The target was endoribonuclease YbeY-like isoform X1 from Gordionus sp. m RMFG-2023, possibly a single domain of it.

Target sequence: MTLLLKNLQKIVQINLKDISYDINKIRKIIGVSHLNLAVLCVDNDYIKYLNKTYRNDDRITDVISFPQLENLVNYPIVNNDECLGDIFLALPYIQERAKSNFNKEIQILVIHGICHLIGFNHTDDKSHEEMVCLEDFIMNQFCKDKQII

Starting minibinder: MDEELFNKFARIIAEFKNEREQNRLHIKFLKLFAKGDKKALEELYEEIVKELKEQGIDVEKFLKQ

All structures and effects on binding were derived by comparing computed models, and none was measured.

## Variant 1: R20Y and R24A

This variant was predicted to bind better than the starting design. In the binder's second helix, R20 had rested against target E82, whereas Y20 only grazed target L35. Position 24 made no lasting contact as either residue, and binder F33 lost target L134. These contacts did not explain the gain. Both changes were kept in the template, the best design so far.

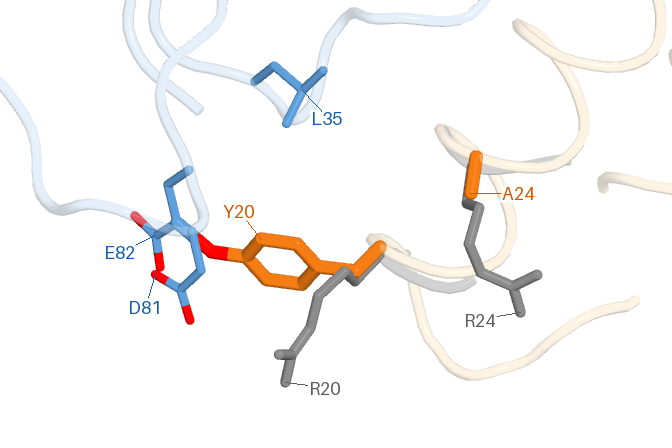
R20Y and R24A near target L35, D81 and E82, with old side chains gray, new ones orange and target residues blue. These views use one predicted model apiece and draw its polar contacts as dashes; only those that persist from model to model count as bonds in the text.

## Variant 2: E3K and K35I

This pair associated far less readily than the template in the model. E3, in the first helix, had formed a salt bridge with target K144 and a hydrogen bond to target Q141. K3 lost both and placed a positive charge beside K144, which was probably unfavorable. I35 also retained little of the lysine's contact with target E130, and binder K31 lost its hydrogen bond to the target backbone. Neither change was kept.

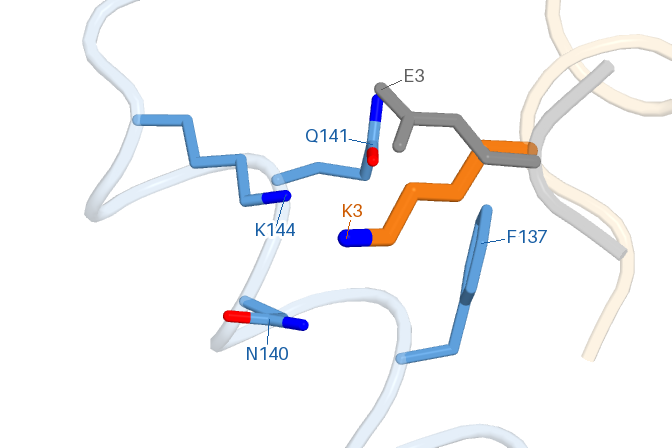
E3K with target F137, N140, Q141 and K144.

## Variant 3: N23S

N23S produced tighter predicted binding. The asparagine, in the second helix, had lain against target V32, H34 and L35. Serine kept the L35 contact and hydrogen-bonded to the backbone of target G31, suggesting that a short polar side chain suited the approach to this loop. The variant became the template.

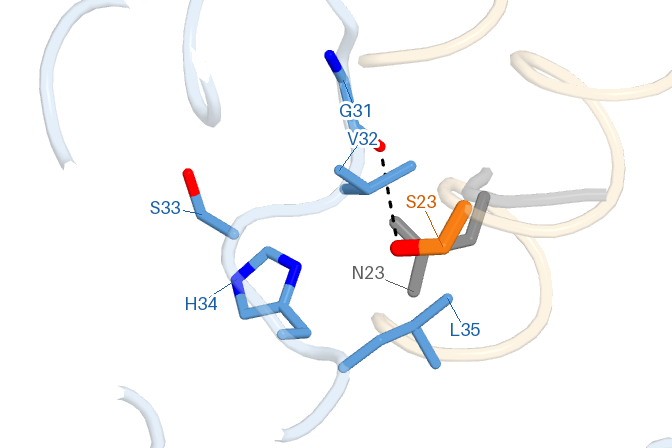
N23S beside target G31 to L35.

## Variant 4: K35Y

Introducing K35Y decreased the predicted affinity. Tyrosine contacted target E130 as lysine had, but neighboring binder A34 no longer did. Removing a positive charge near the glutamate may also have contributed, although no salt bridge had been modelled there. K35 was retained.

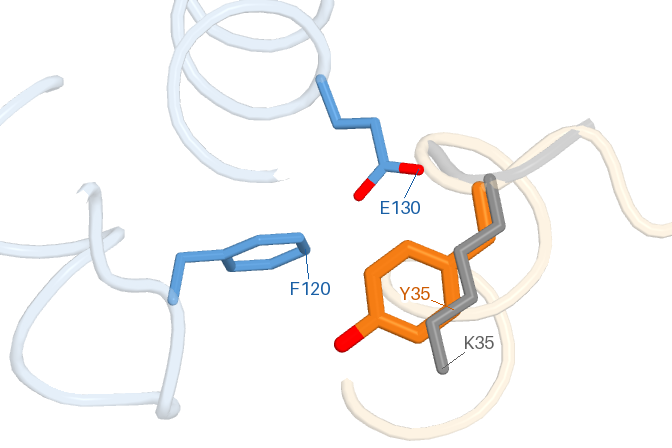
K35Y with target F120 and E130.

## Variant 5: L30F and D58S

Set against the template, this variant showed inferior computed binding. Binder L30 had packed against target I30 and F120. Phenylalanine exchanged F120 for target L134, and binder F6 lost target I29. Loop position 58 had no stable target contact before or after. A poorly fitting ring was a plausible cause, but it was not tested alone. Both changes were discarded.

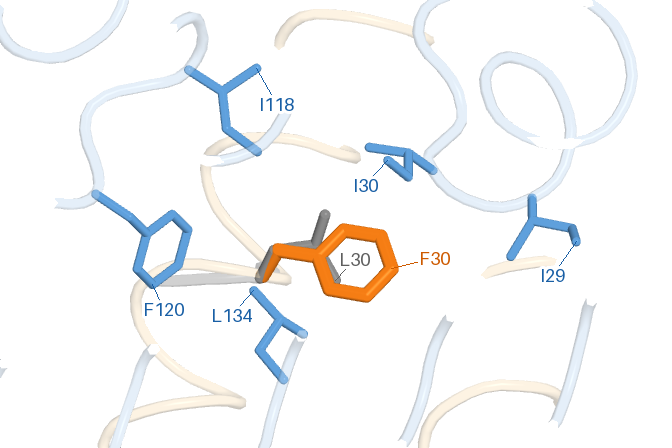
L30F among target I29, I30, I118, F120 and L134.

## Variant 6: L30I

With L30I applied, predicted binding was roughly maintained. Isoleucine kept target F120 and exchanged target I30 for L134, while binder A34 lost target E130. The hydrophobic patch apparently accepted either aliphatic side chain. The template kept leucine.

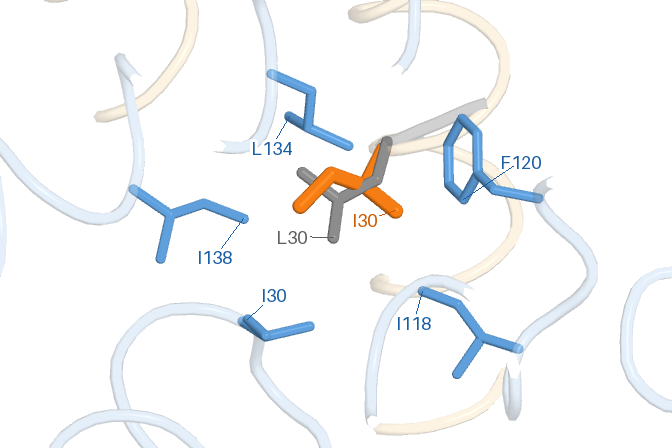
L30I among target I30, I118, F120, L134 and I138.

## Variant 7: S23L and F33Y

This variant was predicted to bind far worse, and no reliable bound arrangement emerged. Leucine could not supply the hydroxyl that suited S23 to the target G31 backbone, while tyrosine added a hydroxyl to a ring that had rested on target F137. Either could have disturbed the interface, and neither was kept.

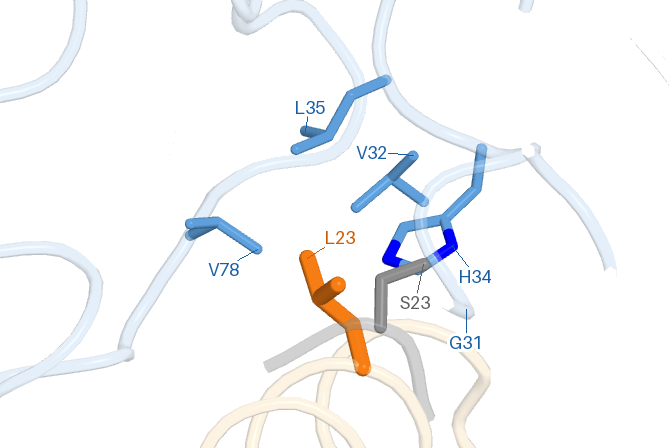
S23L with target G31, V32, H34, L35 and V78.

## Variant 8: I57V

The modelled I57V variant associated about as readily as the template. Neither side chain at this binder loop position made sustained contact with the target, consistent with a neutral change. It was not adopted.

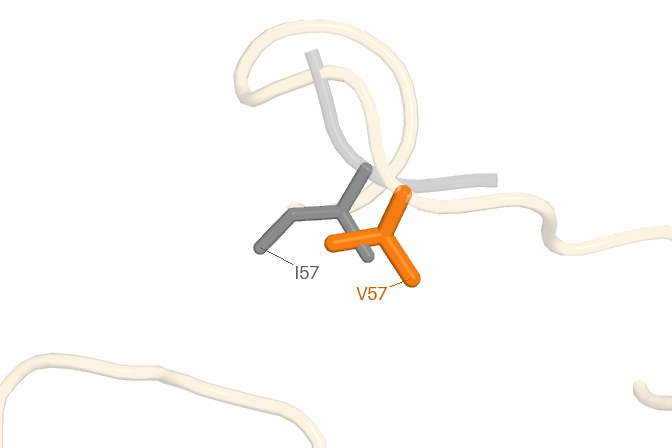
I57V, with no target residue near enough to be drawn.

## Variant 9: E19T

E19T left predicted binding essentially unaltered. E19, early in the second helix, had both touched and hydrogen-bonded to target H34. Threonine preserved only the packing, suggesting that the hydrogen bond was dispensable. The template was unchanged.

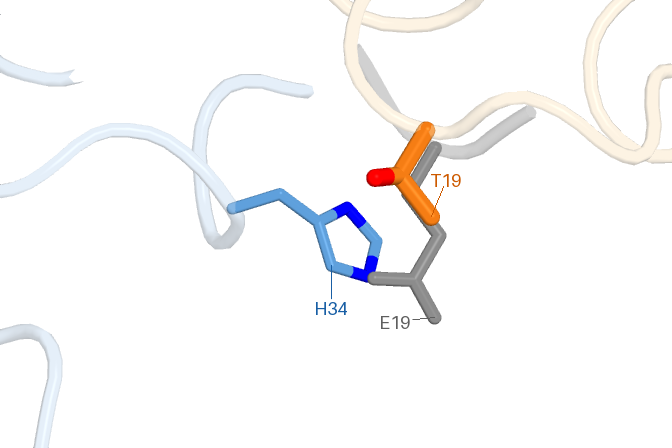
E19T beside target H34.

## Variant 10: M1F and K31Q

Introducing these changes greatly decreased the predicted affinity, and the binder could not be placed with confidence. M1 had lain across target C133, L134 and F137, where a rigid ring might fit less well than flexible methionine. K31 had hydrogen-bonded to the backbone of target I118 and contacted G119 and F120, a reach that the shorter glutamine might lack. The effects could not be separated, and both changes were dropped.

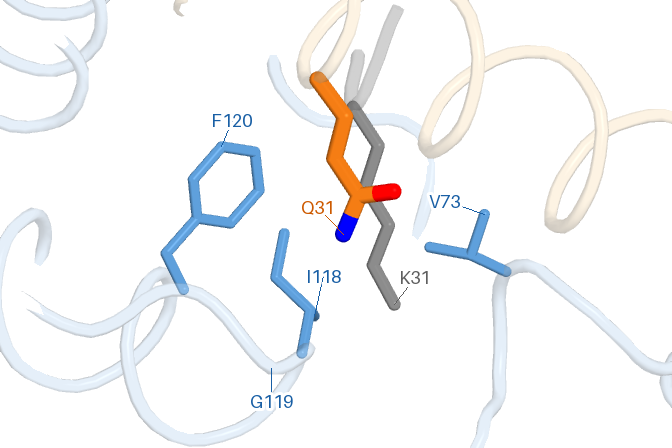
K31Q with target V73, I118, G119 and F120.

## Variant 11: Y20M and A24E

Computed binding was far inferior to that of the template, with no dependable model of the complex. In the current template, Y20 lay against target L35, V78 and N80 and hydrogen-bonded to the N80 backbone, while A24 grazed target V78. Methionine removed the ring and its hydroxyl, and glutamate introduced a charge near the valine. Either might have been responsible, and neither was retained.

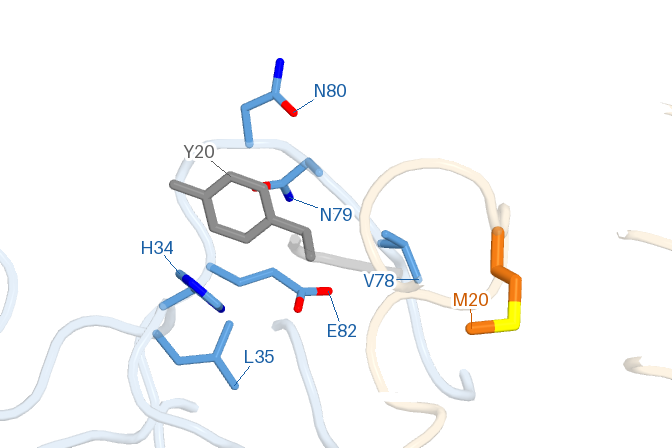
Y20M, laid onto the template's pose, with target H34, L35, V78, N79, N80 and E82.

## Variant 12: E19A

With E19A applied, predicted binding was greatly reduced. Alanine still touched target H34 without a hydrogen bond, as the tolerated threonine had, so the local contacts did not explain the result. Farther away, binder M1 lost target C133 and L134 and binder E3 lost target F137, while the second helix gained contacts, suggesting a shift in how the binder sat. E19 was retained.

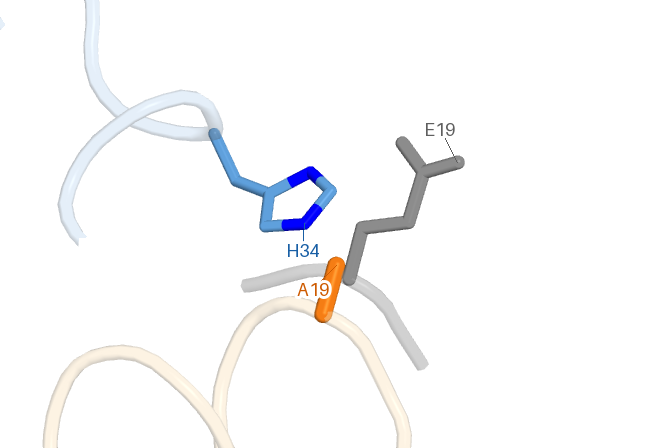
E19A beside target H34.

## Variant 13: E3I and K31F

This variant was predicted to bind worse. I3 still contacted target F137 but lost the glutamate's bonds to target Q141 and K144. F31 spread over target V73, I118, G119 and F120 but gave up the hydrogen bond to the I118 backbone, and binder E19 lost its bond to target H34. The added hydrophobic contact apparently did not offset the combined polar losses. Neither change was kept.

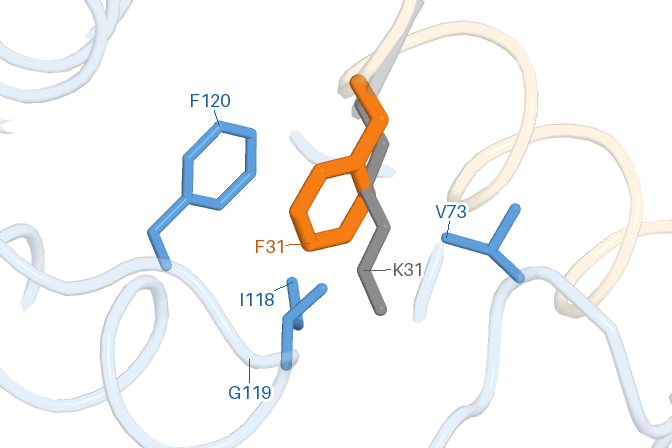
K31F with target V73, I118, G119 and F120.

## Variant 14: Y20K and H26T

In the model, this pair associated less readily than the template. K20 lay against target E82, as the original arginine had, abandoning the tyrosine's contacts with target L35, V78 and N80. T26 touched target G31 just as histidine had. Binder Q22 gained a hydrogen bond to target H34, but binder E3 and S23 lost theirs to the target. The contacts pointed more toward position 20, though it was not isolated. Both changes were discarded.

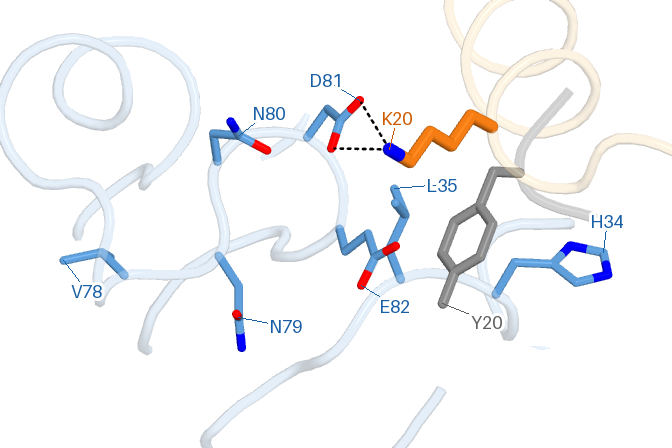
Y20K with target H34, L35 and V78 to E82.

## Variant 15: S23M

S23M produced much weaker predicted binding. Methionine contacted target V32, H34 and L35, as asparagine once had, and lacked the serine's hydrogen bond to the target G31 backbone. Together with the earlier changes here, this suggested a site suited to a small polar residue rather than hydrophobic bulk. S23 was retained.

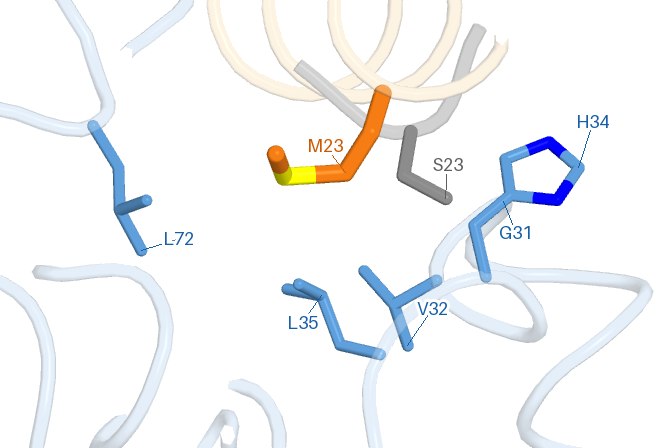
S23M with target G31, V32, H34, L35 and L72.

## Variant 16: E3K and F6E

Introducing this pair sharply decreased the predicted affinity and left the binder's position unresolved. Lysine again reversed the charge that had paired with target K144, while glutamate replaced a ring that had packed against target I29 and F137. Both changes plausibly undermined the first helix's hold, and neither was kept.

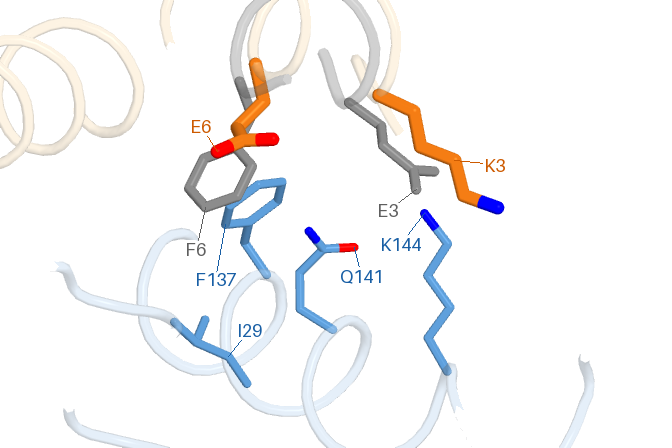
E3K and F6E with target I29, F137, Q141 and K144.

## Variant 17: E19D

The computed binding of E19D was nearly indistinguishable from that of the template. Aspartate kept contact with target H34 without the hydrogen bond. As with threonine, a shorter polar side chain seemed sufficient. The change was not adopted.

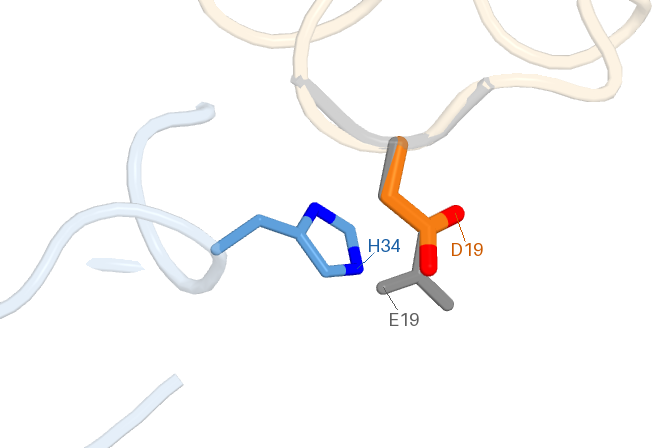
E19D beside target H34.

## Variant 18: F6Q

With F6Q applied, predicted binding fell steeply. Glutamine still touched target F137 and formed hydrogen bonds to target Q141 and the I29 backbone. However, the ring's packing against I29 disappeared, and binder M1 lost target C133, L134 and F137. The new polar bonds apparently could not replace this hydrophobic cluster, and F6 was retained.

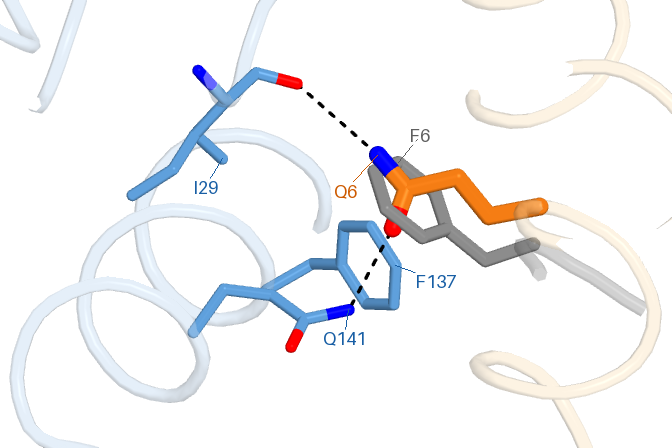
F6Q with target I29, F137 and Q141.

## Final design

The best design was variant 3, which carried R20Y, N23S and R24A. It had a confidently modelled interface and was predicted to bind far better than the starting design.

Final sequence: MDEELFNKFARIIAEFKNEYEQSALHIKFLKLFAKGDKKALEELYEEIVKELKEQGIDVEKFLKQ

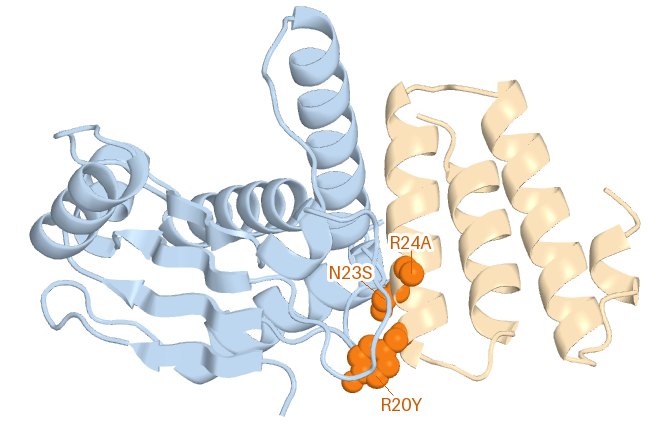
The final complex, with the target pale blue, the binder pale orange and the side chains that differ from the start as orange spheres.

The predictions favored hydrophobic coverage of target I29, I30, I118, F120, L134 and F137, supplied by binder M1, F6, I27, L30, F33 and A34. Phenylalanine was strongly preferred to glutamine at binder position 6, and either leucine or isoleucine served at 30.

Around this core, they favored serine at binder position 23 for the target G31 backbone, lysine over tyrosine at 35 near target E130, and a polar residue (glutamate, aspartate or threonine) at 19 beside target H34. Evidence from paired changes alone also supported glutamate at 3 facing target Q141 and K144, tyrosine at 20 against target L35, V78 and N80, and lysine at 31 reaching the target I118 backbone.

The predictions argued against hydrophobic bulk at binder position 23, alanine at 19, a polar residue at 6 and, less directly, a positive charge facing target K144.